Antibody variants against the pyocin activator protein PrtN

The antibody Fv covers a surface of the pyocin activator protein PrtN formed by its N-terminal stretch and two helices joined by a short loop. All structures and binding effects here are computed estimates, and none has been tested by experiment.

Target sequence: MNDKILINPKTNQEYRDVPPTVAAEYLGVALNYVYEGLKKQTLPIGSAVQSDKGRWSYNIPIDRLKAYASGADISLLTTLLNKLIGSGNTINERTA

Starting design: VH: EVTLKESGPALVKPTQTLTLTCTFSGFSGSISDIGAGWIRQPPGKALEWLANIFLFDKKHYNPSLKNRLTISKDTSKNQVVLTMTNMDPVDTATYYCARIRYLAFDVWGQGTMVTVSS VL: DIQMTQSPSSLSASVGDRVTITCLASEDINDNLAWYQQKPGKAPKLLIYAADTLQSGVPSRFSGSGSGTDYTLTISSLQPEDFATYYCQQLLVNPLTFGGGTKVEIK

The prefixes H: and L: mark the binder's heavy and light chains, and residues without a prefix belong to the target. Numbering is sequential along each chain. Each mutant is compared with the working design, the best variant so far.

Problem: What does H:F56R do in CDR-H2?

Solution: Predicted affinity increases, and the edit is kept. Phenylalanine rests against Y26 and A69. Arginine gives up A69 but stays against Y26 and hydrogen bonds to its backbone, which probably outweighs the lost nonpolar contact.

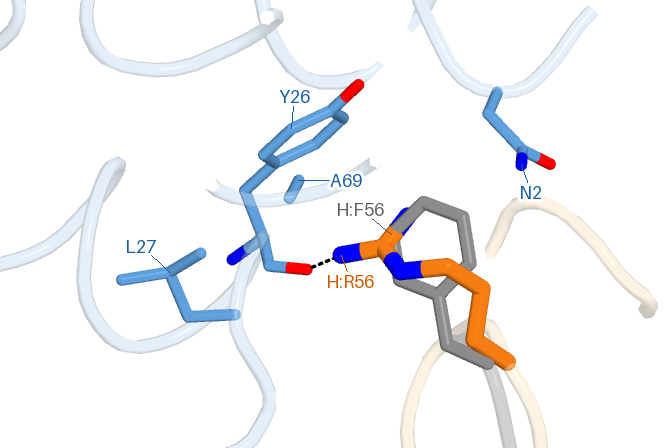
H:F56R is shown with the old side chain in gray, the new one in orange, and target residues N2, Y26, L27 and A69 in blue. Throughout, dashed lines are the polar contacts of just the one model drawn; the description keeps to bonds found in a majority of the models.

Problem: How does L:L91Y fare in CDR-L3?

Solution: The modelled interface improves, so this mutant becomes the working design. Leucine only grazes the target's L31, whereas tyrosine packs against it. The broad ring seems better able to cover this hydrophobic helix residue.

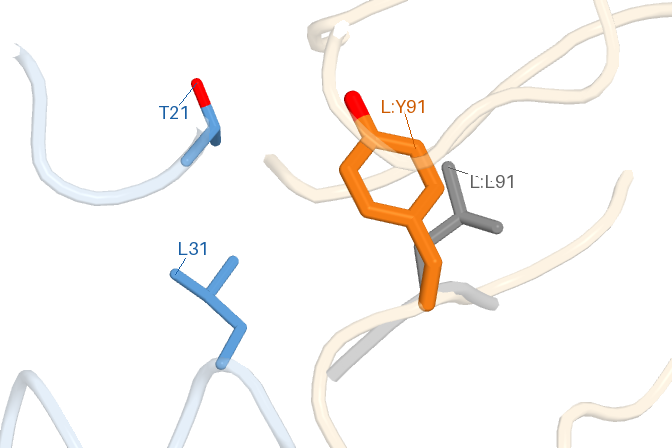
L:L91Y is shown with T21 and L31.

Problem: What about L:Y91R at the same position?

Solution: It scores far below the working design, and tyrosine stays. Arginine hardly meets L31, suggesting that a flexible, charged chain is a poor substitute for a ring here.

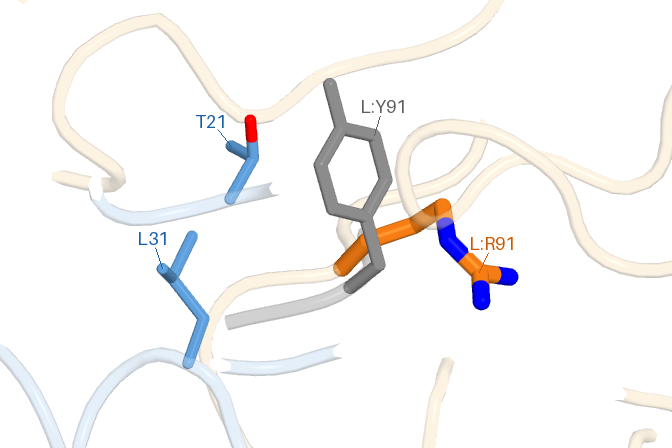
L:Y91R appears beside T21 and L31.

Problem: Does H:Y102R in CDR-H3 make a difference?

Solution: Predicted affinity is about unchanged, and the edit is not kept. Tyrosine's packing against P9 and V22 disappears, while the binder's backbone hydrogen bond to E25 survives. That bond may matter more than the ring.

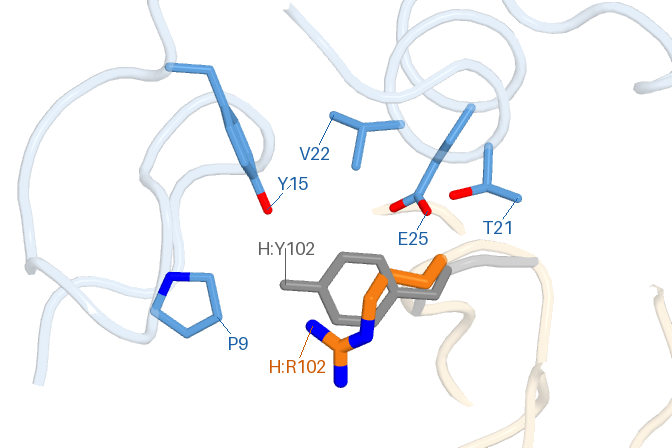
H:Y102R is drawn with P9, V22 and E25.

Problem: What follows from H:G35R in CDR-H1?

Solution: The edit is expected to help and is carried forward. Glycine has no stable contact, but arginine lies against I5 and E25 and forms a salt bridge with E25. Reaching this acid is the likely benefit, although neighboring contacts also shift. H:S28 gains a backbone hydrogen bond to K4 and H:Y102 meets I5, while packing is lost between H:L55 and I5, H:R56 and Y26, and H:H60 and V29.

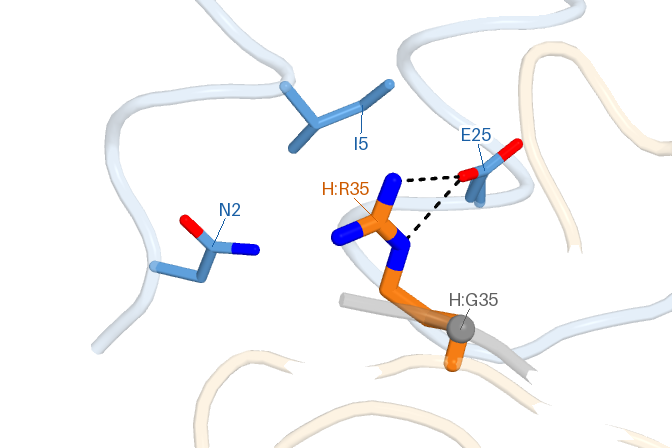
H:G35R is shown with N2, I5 and E25.

Problem: What happens when H:D33E lengthens an acid in CDR-H1?

Solution: The mutant scores about level with the working design, so aspartate stays. Glutamate leaves N2 and merely brushes D3. H:R101 gains a salt bridge with D3 and H:R56 packs against Y26 again, but H:S28 loses its bond to K4. These changes may cancel out.

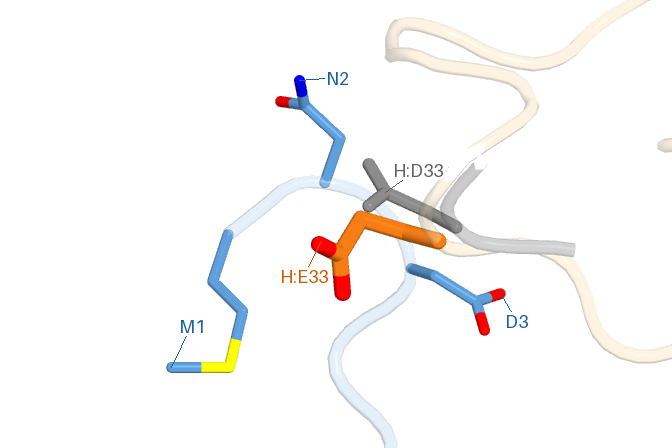
H:D33E appears with M1, N2 and D3.

Problem: How does H:S28E fare in the same loop?

Solution: Predicted binding hardly changes, and serine remains. The backbone hydrogen bond to K4 gives way to a glancing contact with D3, so that bond appears dispensable.

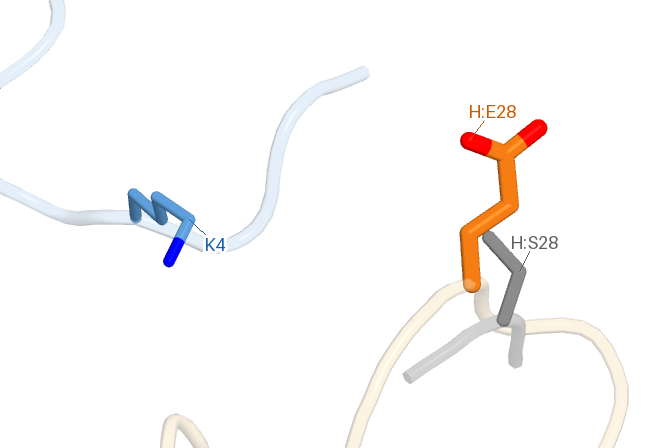
H:S28E is drawn with K4.

Problem: What does H:F54K do in CDR-H2?

Solution: Predicted affinity decreases sharply, and the edit is dropped. Phenylalanine covers E25 and G28, where a helix runs into the loop. Lysine cannot be placed reliably, so its contacts are unknown. A flat ring plausibly suits the backbone exposed at a glycine better than a charged chain does, even with an acid nearby.

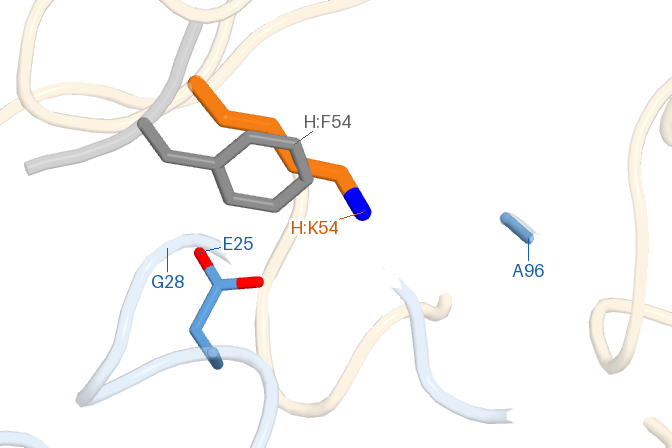
H:F54K is shown with E25 and G28.

Problem: What is the effect of L:V93E in CDR-L3?

Solution: It is expected to be neutral, and valine is retained. Both side chains lie against the target's N32, and glutamate adds a hydrogen bond to it. The cost of drawing a charged group out of water may offset that bond.

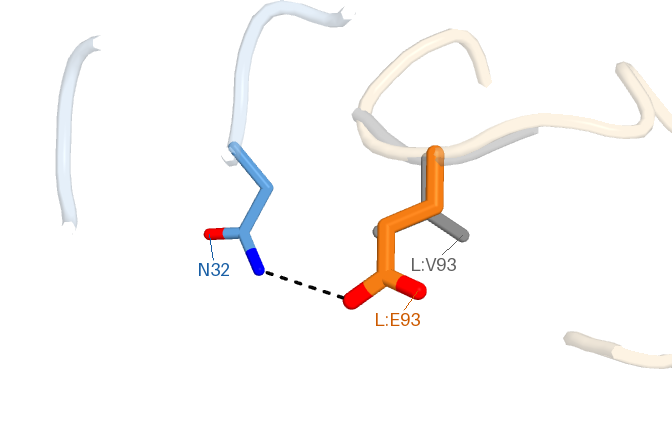
L:V93E appears beside the target's N32.

Problem: What about the neighboring edit L:N94L?

Solution: Predicted affinity holds steady, and the working design stands. Leucine packs against A30, which asparagine scarcely reaches. H:R56 also regains its packing with Y26, while H:S28 loses its bond to K4. The extra nonpolar contact brings no clear net benefit.

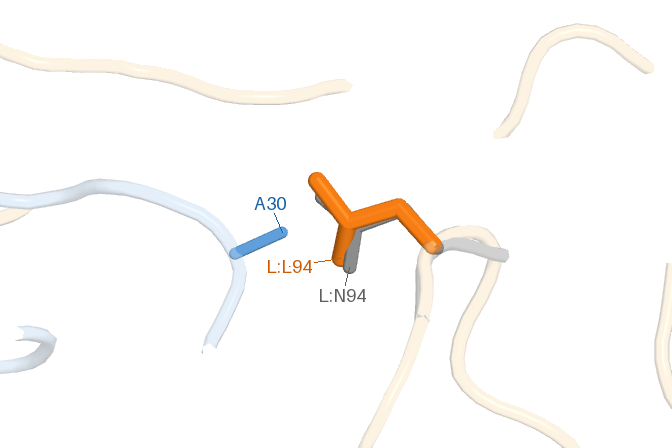
L:N94L is drawn with A30.

Problem: How does H:L103R fare in CDR-H3?

Solution: It is predicted to impair binding severely, so leucine stays. Leucine sits among T21, E25 and L31, with a backbone hydrogen bond to E25. The arginine mutant has no dependable modelled arrangement. Its long, charged side chain probably fits this partly hydrophobic site poorly.

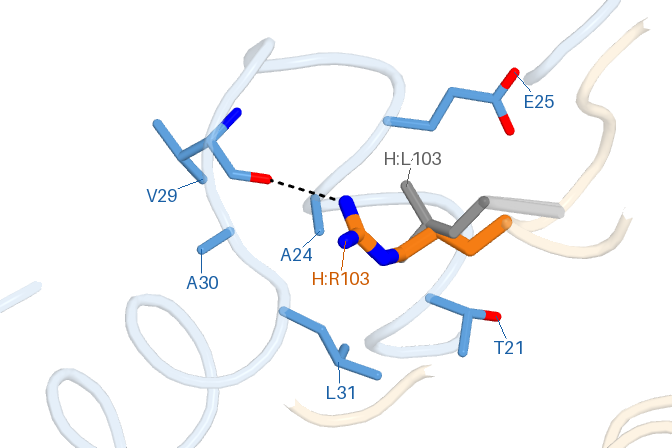
H:L103R is shown with T21, A24, E25 and L31.

Problem: What follows from H:K58W in CDR-H2?

Solution: The modelled interface deteriorates greatly, and lysine is retained. Both residues touch G28. H:H60 regains V29, while the bond from H:S28 to K4 and the contact of H:Y102 with I5 are lost. The bulky ring may shift the binder, but these modest changes do not explain so large a drop.

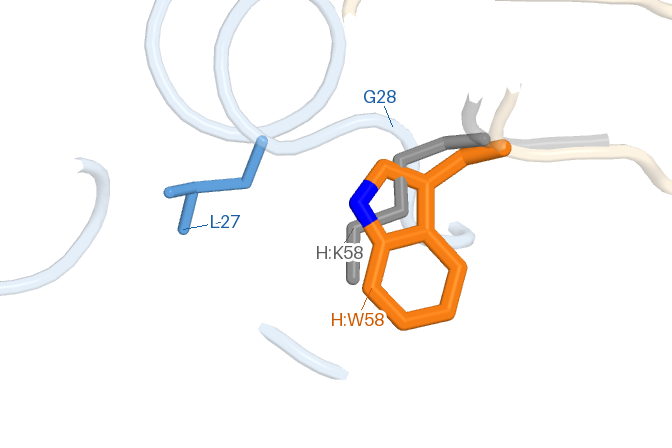
H:K58W appears with L27 and G28.

Problem: Does L:L92I in CDR-L3 make a difference?

Solution: The mutant scores much like the working design and is set aside. Leucine contacts L31, N32 and Y35, and its backbone hydrogen bonds to that of N32. Isoleucine keeps all but the L31 contact, and a new hydrogen bond from the binder's L:N32 to Y35 may compensate.

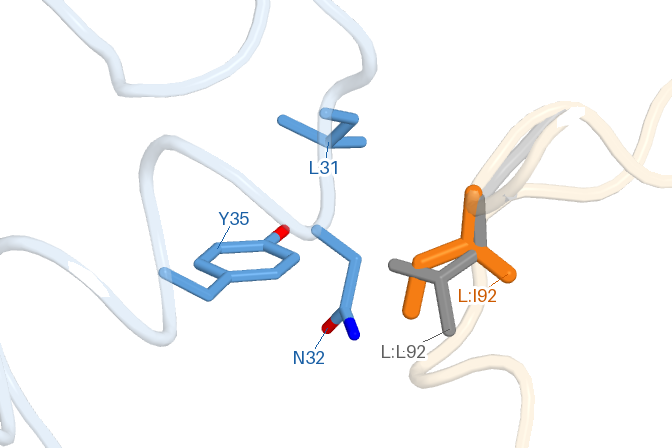
L:L92I is drawn with target residues L31, N32 and Y35.

Problem: What does L:L92Y do there?

Solution: Little change in binding is predicted, and leucine remains. Tyrosine preserves the packing against L31, N32 and Y35 along with the backbone bond. The position seems to accept sizable hydrophobic side chains of different shapes.

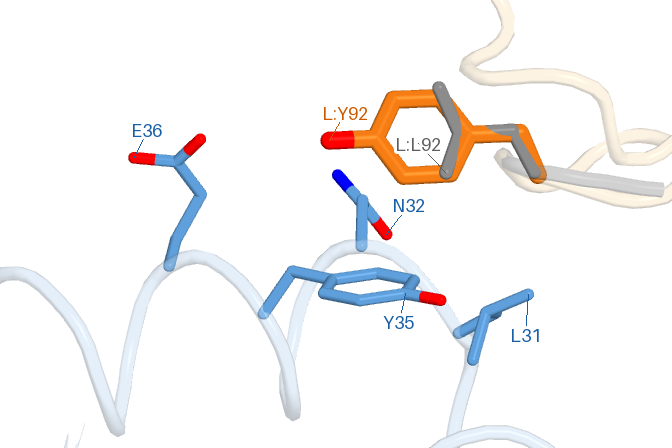
L:L92Y is shown with target residues L31, N32, Y35 and E36.

Problem: What is the effect of H:L103T in CDR-H3?

Solution: It is expected to hurt badly and is rejected. The model gives no trustworthy placement for threonine, which is probably too short and polar to replace leucine among T21, E25 and L31. Together with the arginine result, this suggests that the site needs a well-fitting nonpolar side chain.

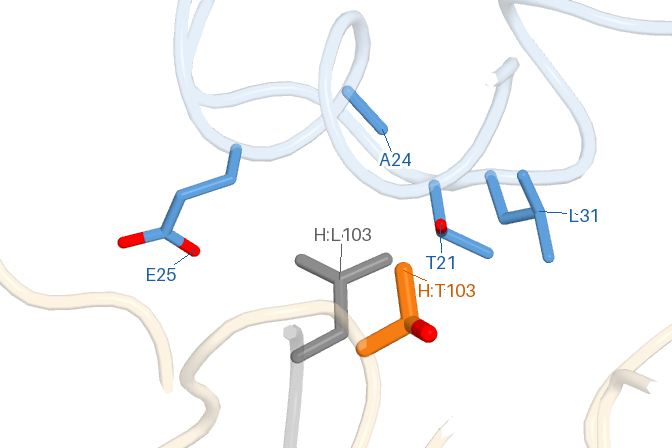
H:L103T appears with T21, A24, E25 and L31.

Problem: How does H:R35N fare in CDR-H1?

Solution: Predicted affinity decreases, so arginine stays. Asparagine only skims I5 and E25, the salt bridge disappears, and H:Y102 loses I5. Like glycine, it apparently lacks the reach and charge to engage E25.

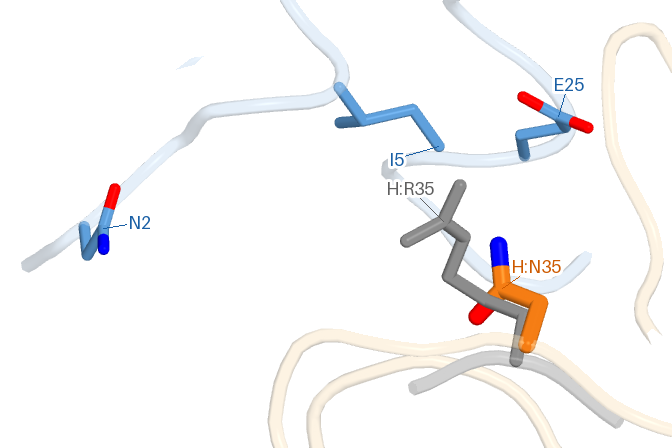
H:R35N is drawn with N2, I5 and E25.

The best design overall carries H:G35R, H:F56R and L:L91Y. It scores far above the start, and its interface is modelled with confidence.

Final design: VH: EVTLKESGPALVKPTQTLTLTCTFSGFSGSISDIRAGWIRQPPGKALEWLANIFLRDKKHYNPSLKNRLTISKDTSKNQVVLTMTNMDPVDTATYYCARIRYLAFDVWGQGTMVTVSS VL: DIQMTQSPSSLSASVGDRVTITCLASEDINDNLAWYQQKPGKAPKLLIYAADTLQSGVPSRFSGSGSGTDYTLTISSLQPEDFATYYCQQYLVNPLTFGGGTKVEIK

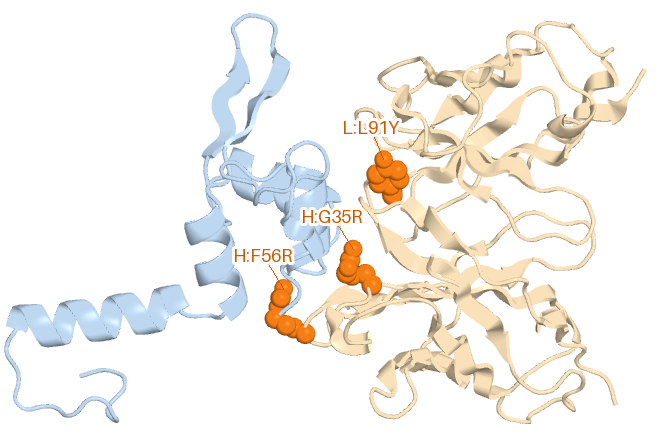
The final complex is shown with the target in pale blue, the binder in pale orange, and the side chains that differ from the start as orange spheres.

The predictions favor a binder that surrounds E25 and covers L31. Around E25, they favor arginine at H:35 for a salt bridge, an aromatic ring at H:54, and backbone hydrogen bonds from H:102 and H:103. Against L31, they favor leucine at H:103 and tyrosine at L:91, while L:92 can be leucine, isoleucine or tyrosine, each keeping the backbone bond to N32. Between these sites, arginine at H:56 suits the backbone of Y26, and lysine at H:58 is preferred to tryptophan beside G28.

The predictions argue against a long positive side chain at H:54, H:103 or L:91, a small polar one at H:35 or H:103, and a bulky ring at H:58. The edits tried at H:28, H:33, H:102, L:93 and L:94 make little difference to predicted binding, even when they add a contact.